The target was a putative quinol monooxygenase from Enterobacterales.

Target sequence: MAEINTVTENNETRAPLTVVATITAGEGQAEAVEAALRTAVAEVTGEPGCEGYTLHADTENPQVFMMFERGSSLQALVHHSEAAPFRRLVSALEGRATLSVATSRPLC

Starting nanobody, numbered sequentially along the chain: EVQLQASGGGLVQAGGSLRLSCAASRSLDNTVISGWYRQAPGKQRELVASIISDGVTNYPDSVKGRFAISRDNAENTVYLQMNSLKPEDTAVYYCNTFDNQIRFFWGQGTQVTVSS

Folding the sequences together gives this model.
Amino acid sequence: MAEINTVTENNETRAPLTVVATITAGEGQAEAVEAALRTAVAEVTGEPGCEGYTLHADTENPQVFMMFERGSSLQALVHHSEAAPFRRLVSALEGRATLSVATSRPLC
Amino acid sequence: EVQLQASGGGLVQAGGSLRLSCAASRSLDNTVISGWYRQAPGKQRELVASIISDGVTNYPDSVKGRFAISRDNAENTVYLQMNSLKPEDTAVYYCNTFDNQIRFFWGQGTQVTVSS
């Protein structure tokens, strides 16, 4: 059978990607942002299939946090966008932080 | 701030195809993730496709291989190509975007009806 589409979808079917979400807290907001992120990780980690989240703080800039997610975990989180954990996270971060996302393929 | 308009729904026979469009009122340049969702009567809304800013896509098993999401930044539009449609795909389809300011925007729904 020919492939499902003409483009291989990011190696999702063979090797997991690592998603790096960088969250930058606004001035004076780092403590609130960290607390919200810790809560979200705890709530998501308790759900089936939601493993591989690692929350990090930047060693130089206390306003910067990084979430390392294996596979499609960020998309899975947004998949449940009407669920209470995601809504609480958005409510806690809106106006307090900005977000950027990158993906990477493990080389080793 | 961003308004989304979903369109392209309609009535189609099983095995047919439809292409949905989600037109944004503003540039999608600051969008981190866009998605298509569907909701059948009496059921919860579910994700059927997502695409992140670097082009990576994801699909649930129920539609993988039949649906394809894409984004056209020049037209500020997110598309959902739906192939090999089944009666079980009958639902109202919604699009959304999530931007780098941690804001979620939803479009109005478009009805897709797949007859057997």

All structures and outcomes here were computed, and none was confirmed by experiment.

The first mutant, F98Y+F104Q, changed two CDR3 residues: F98 lay against target F86 and L99, and F104 against target V78, S81 and F86. It was predicted to bind more weakly than the starting design. Y98 met target F86 and V90, while Q104 only grazed S81. This greasy patch probably suited the more polar side chains less well.

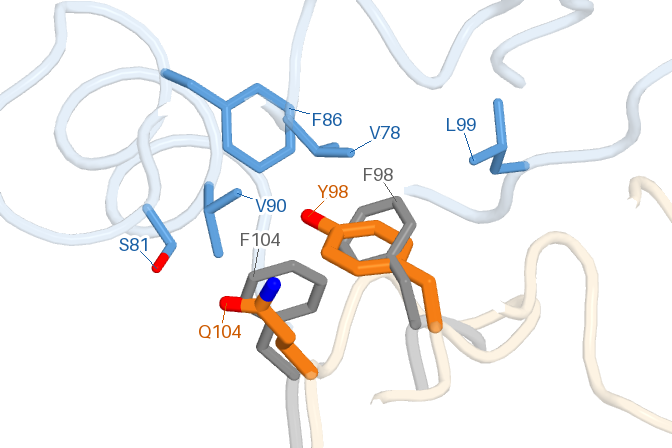
F98Y+F104Q near target V78, F86, V90 and L99, with old side chains gray, new ones orange and target residues blue. Throughout, dashed lines are the polar contacts of just the one model drawn; the description keeps to bonds found in a majority of the models.

In I52G+N100V, CDR2 lost an isoleucine resting on target Q75, and CDR3 lost an asparagine whose backbone hydrogen-bonded to that of target L99. The predicted effect was strongly negative. No reliable pose emerged, leaving the cause unclear.

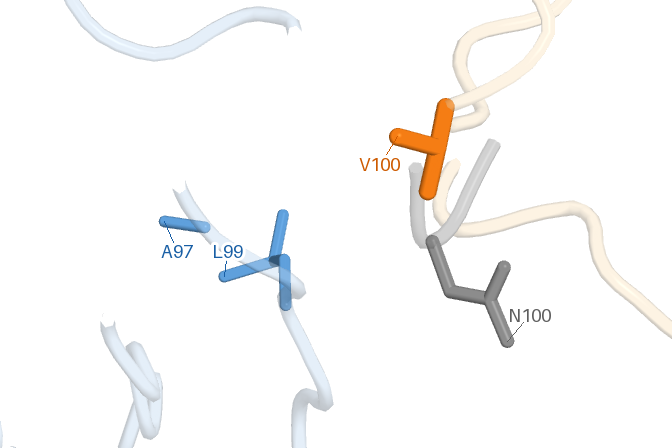
N100V overlaid on the earlier pose, beside target A97 and L99.

N58Q+I102L altered CDR2's N58, which touched target Q75, and CDR3's I102, which sat among target V90, L93, A97 and L99. Predicted binding fell sharply. Both swaps were chemically conservative, yet the mutant could not be placed with confidence.

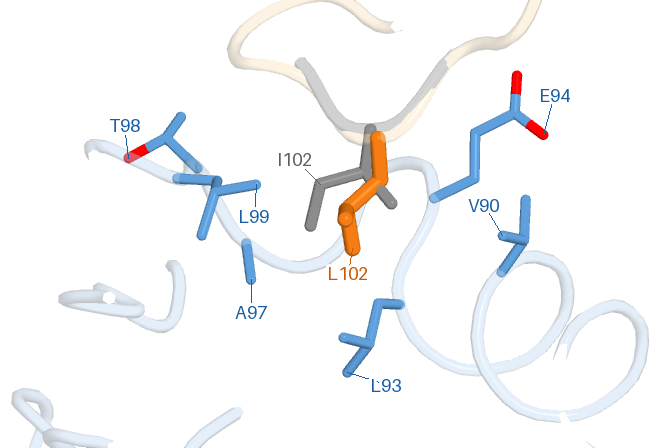
I102L overlaid on the earlier pose, near target V90, L93, A97 and L99.

D54A+N96S removed a CDR2 aspartate hydrogen-bonded to target T103 and changed a CDR3 residue without a steady contact. Predicted binding was essentially unchanged, and the starting design was kept. A54 only brushed T103, while a shifted pose brought binder I33 onto target L74. The hydrogen bonds seemed dispensable or readily compensated.

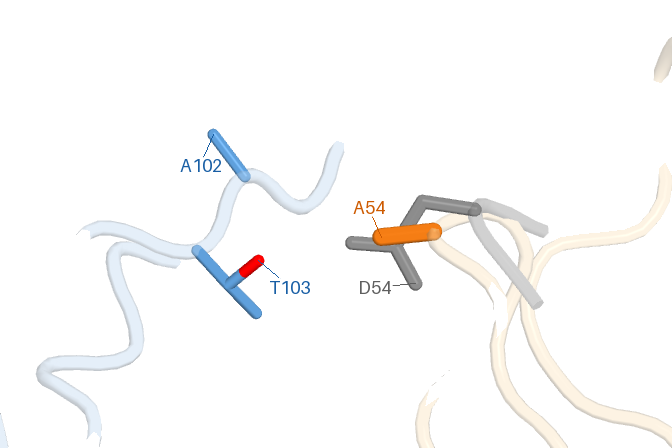
D54A beside target A102 and T103.

I52F+Q101K enlarged the residue on target Q75 and put a positive charge in CDR3, where Q101 skimmed target E94, A97 and T98. The pair was computed to be highly unfavorable. With no trustworthy pose, neither mutation could be singled out.

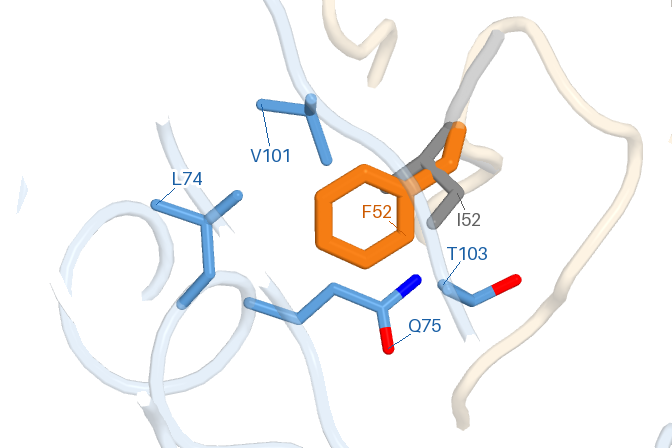
I52F overlaid on the earlier pose, near target L74, Q75, V101 and T103.

Next came I33L+I102F. I33 in CDR1 contacted target Q75 and V78, and I102 occupied the hydrophobic patch around target L93. This mutant was predicted to bind more tightly and became the running best. F102 reached target I23, L93, E94, A97, T98 and L99, suggesting that a broad ring filled the site better. However, L33 made no steady contact and the pose shifted, trading framework Y37's and CDR2 S50's hydrogen bonds for packing on target L74 and V78, so the credit was uncertain.

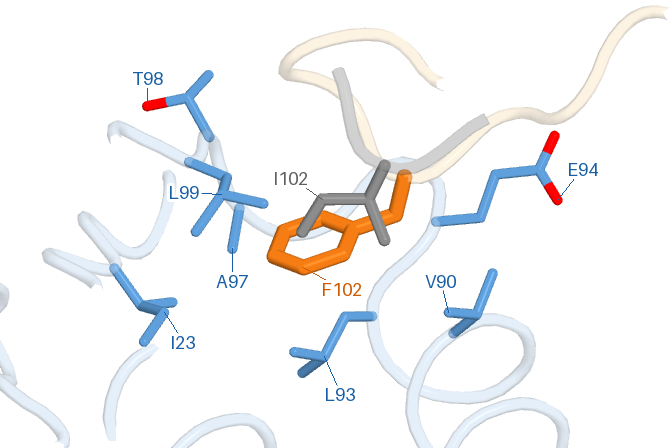
I102F among target I23, L93, A97 and L99.

T57I+Y59G changed two CDR2 residues, of which only Y59 faintly touched the target, at Q75. The computed effect was neutral, and neither mutation was kept. Neither new residue held a contact, consistent with peripheral positions.

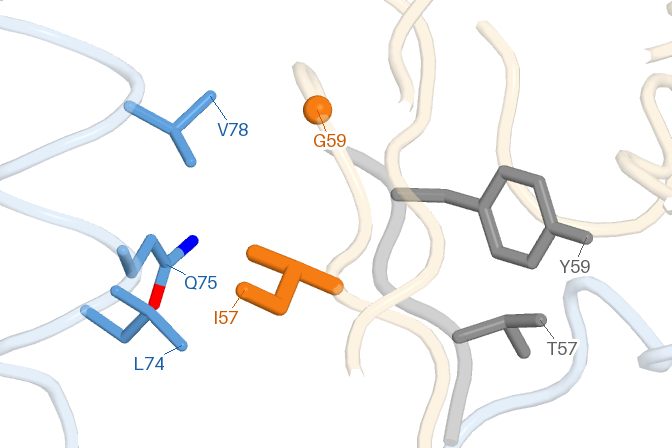
T57I+Y59G near target L74, Q75 and V78, with the old binder overlaid on the new pose.

D54W+N58W replaced the hydrogen-bonding partner of target T103 and the asparagine on target Q75. Predicted binding stayed level with the running best, which was retained. W54 lay on target V101 and A102, and W58 on Q75 and V78. The added packing may have merely offset the lost hydrogen bonds.

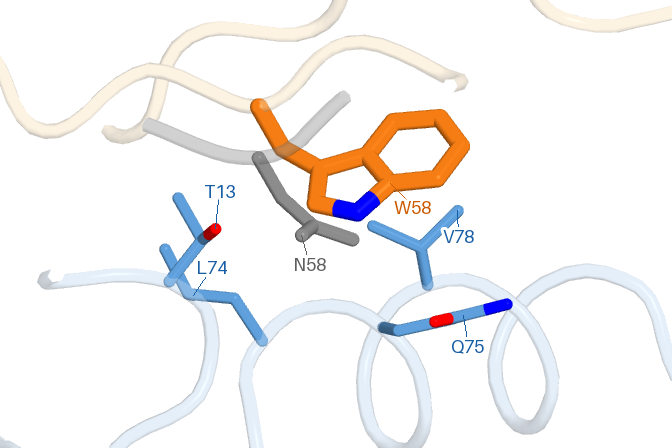
N58W near target L74, Q75 and V78.

Q101E+F102A made a lightly touching residue acidic and removed the ring spanning target I23, L93 and L99. It was predicted to diminish binding. The nanobody docked differently, with both new residues making only glancing contacts. Alanine was probably too small for the hydrophobic site, though the charge may also have mattered.

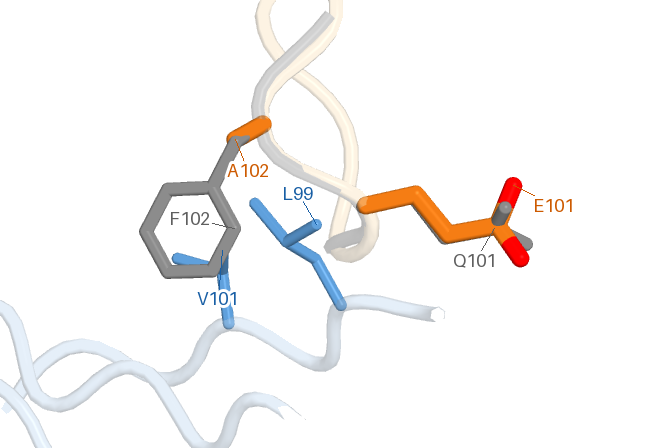
Q101E+F102A near target L99 and V101, with the old binder overlaid on the new pose.

S50D+Y59E introduced acids into CDR2, where S50 rested on target V78 and Y59 grazed target Q75. The mutant was predicted to bind far more weakly and had no dependable pose. Burying a carboxylate against valine could have been costly.

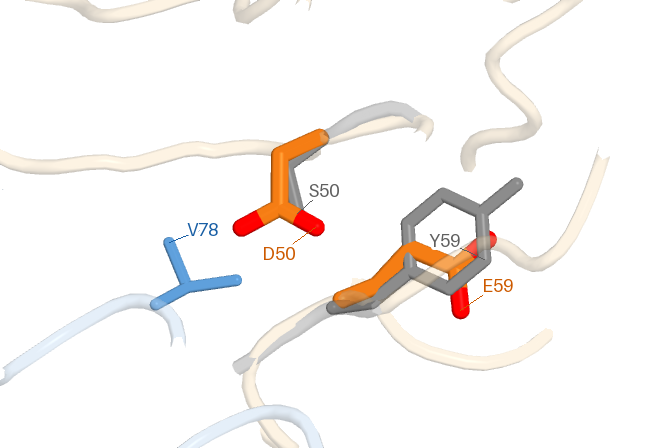
S50D+Y59E overlaid on the earlier pose, near target V78.

F98P+N100M replaced the ring on target V90 and L99 and the residue paired with L99's backbone. The computed effect was strongly negative. In a different pose, P98 had no steady contact and M100 just reached target V101. Proline plausibly distorted CDR3, costing both packing and backbone pairing.

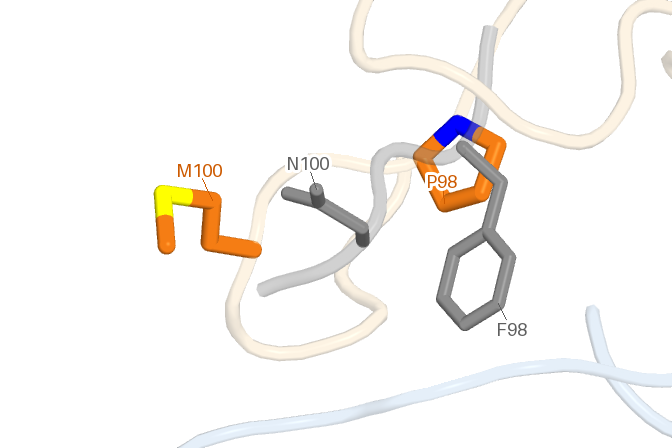
F98P+N100M with the old binder overlaid on the new pose and no target residue close enough to draw.

V32G+V56E changed CDR1's V32, seated on target L99 and V101, and CDR2's V56, which skimmed target L74 and T103. This was computed to be unfavorable. The nanobody adopted another pose, where G32 lacked steady contacts and E56 formed a salt bridge with target R105. That ion pair apparently could not replace the lost hydrophobic packing.

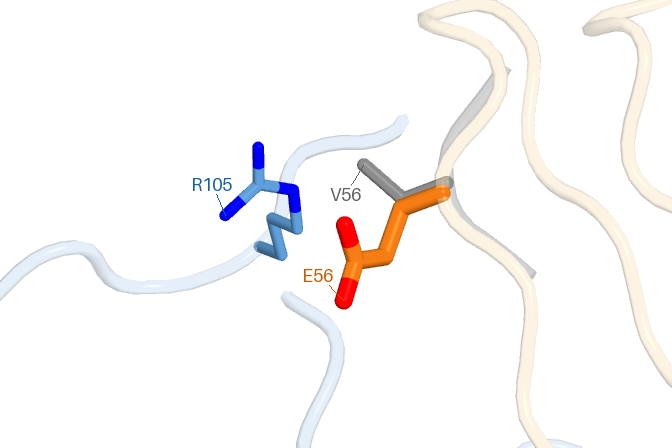
V56E beside target R105, with the old binder overlaid on the new pose.

I52F+N58L revisited I52, now on target L74, along with N58 on target Q75. The pair was predicted to boost binding and became the running best. F52 spread across target V19, L74, V101 and T103, while L58 met L74, probably burying more nonpolar surface. I52F had earlier accompanied a steep predicted loss, so its value seemed to depend on the surrounding sequence.

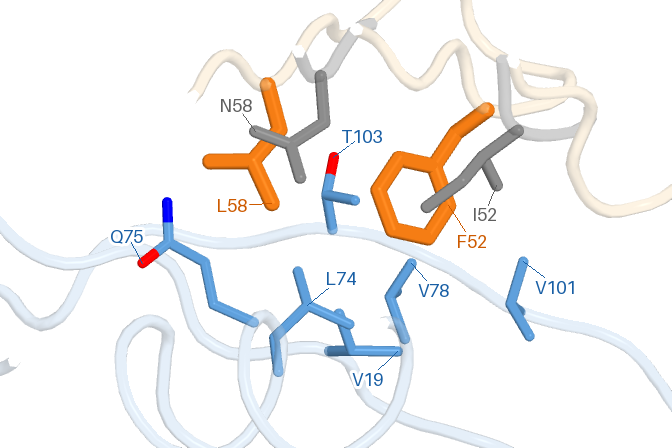
I52F+N58L among target V19, L74, V78, V101 and T103.

D54E+F102V lengthened the acid bonded to target T103 and shrank the ring lying on target I23, L93 and L99. Weaker binding was predicted. E54 still hydrogen-bonded to T103, but V102 contacted only target V90 and L93. As with alanine, the smaller side chain likely underfilled the site.

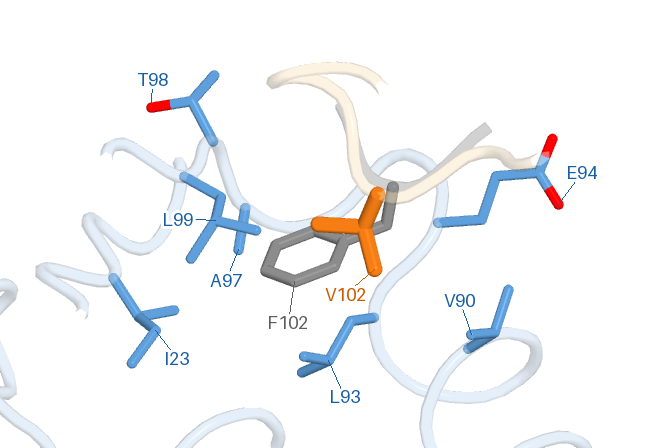
F102V near target I23, V90, L93 and L99.

T57A+Q101K changed T57, which had no steady contact, and Q101, which brushed target E94, G95 and A97. The predicted effect was positive, making this the running best. The pose shifted, but A57 remained unengaged and K101 only skimmed target E94, A97 and T98. These contacts did not explain the gain, and Q101K had also been in the earlier unfavorable pair with I52F.

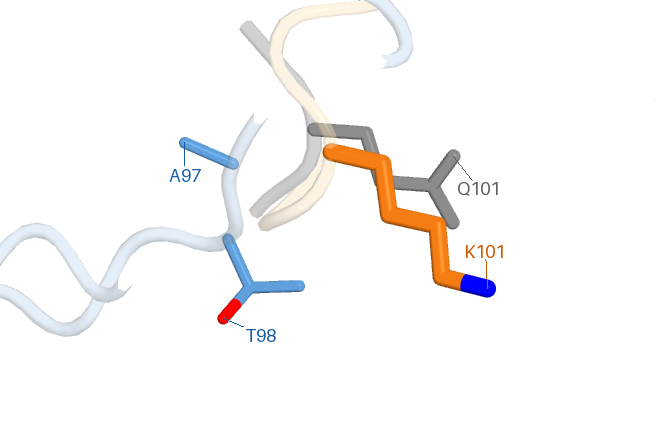
Q101K beside target A97 and T98.

G55R+A57I enlarged two CDR2 residues that lacked steady contacts. The mutant was predicted to bind more weakly. Both new side chains grazed target T8 and E9, and binder D54 lost its hydrogen bond to target T103 as the pose shifted. Replacing glycine may have strained the CDR2 turn.

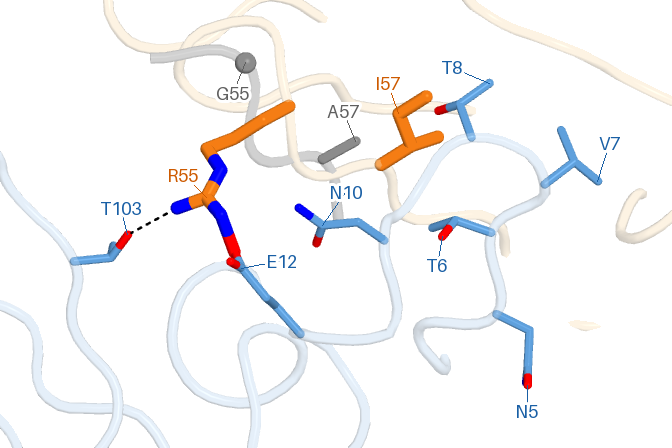
G55R+A57I near target T6, T8 and T103.

G55L+F98D replaced the same glycine and the ring lying on target F86, V90 and L99. It was computed to be very unfavorable. L55 brushed target T6 and V7, and D98 held no contact, despite which binder K101 gained a backbone hydrogen bond to target G95. A charge probably suited this hydrophobic patch poorly.

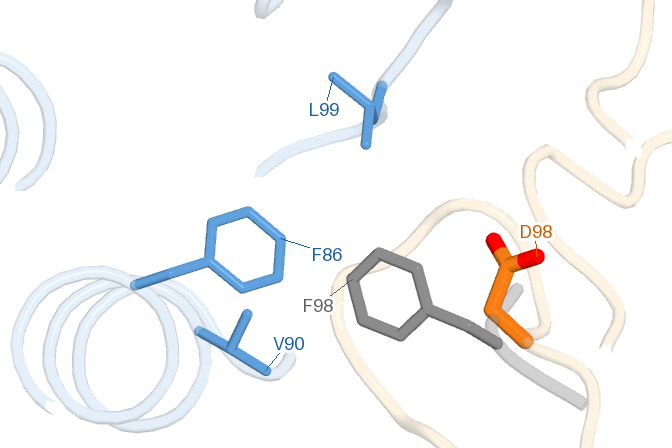
F98D near target F86, V90 and L99.

I51S+Y59W changed CDR2's I51, which lacked a steady contact, and Y59, which grazed target Q75. Predicted binding hardly moved, and the running best stood. S51 stayed unengaged and W59 settled on target N10 and E12, in a probably flexible terminal stretch that may offer little grip.

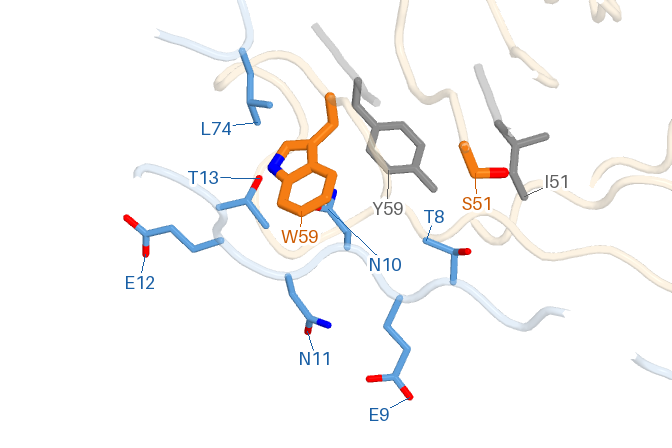
I51S+Y59W near target N10, E12 and L74.

The overall best carried I33L+I52F+T57A+N58L+Q101K+I102F. It had a confidently modelled interface and was predicted to bind much more tightly than the start.

Final sequence: EVQLQASGGGLVQAGGSLRLSCAASRSLDNTVLSGWYRQAPGKQRELVASIFSDGVALYPDSVKGRFAISRDNAENTVYLQMNSLKPEDTAVYYCNTFDNKFRFFWGQGTQVTVSS

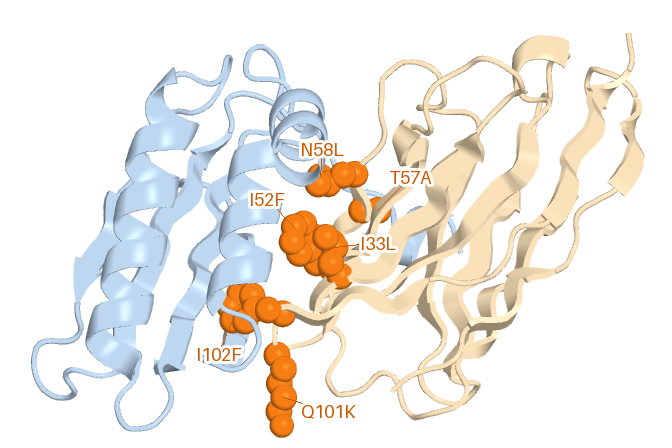
The final complex, with the target pale blue, the binder pale orange and the mutated side chains as orange spheres.

The predictions favored broad hydrophobic coverage of this target. In CDR3, that meant phenylalanine at 102 against target I23, L93 and L99, and at 98 and 104 against target F86 and V90, with binder N100 paired to the backbone of target L99. They also favored a small nonpolar residue at binder 32 on target L99 and V101, an aromatic ring at 52 over target V19 and V101, and leucine at 58 on target L74 and V78. Binder D54's hydrogen bond to target T103 appeared replaceable.

Because mutations came in pairs, individual effects remained inferences. Still, the predictions argued against small residues at binder 102, polar residues or proline at 98, glycine at 32 or 52, an acid at 50, and bulky replacements for G55.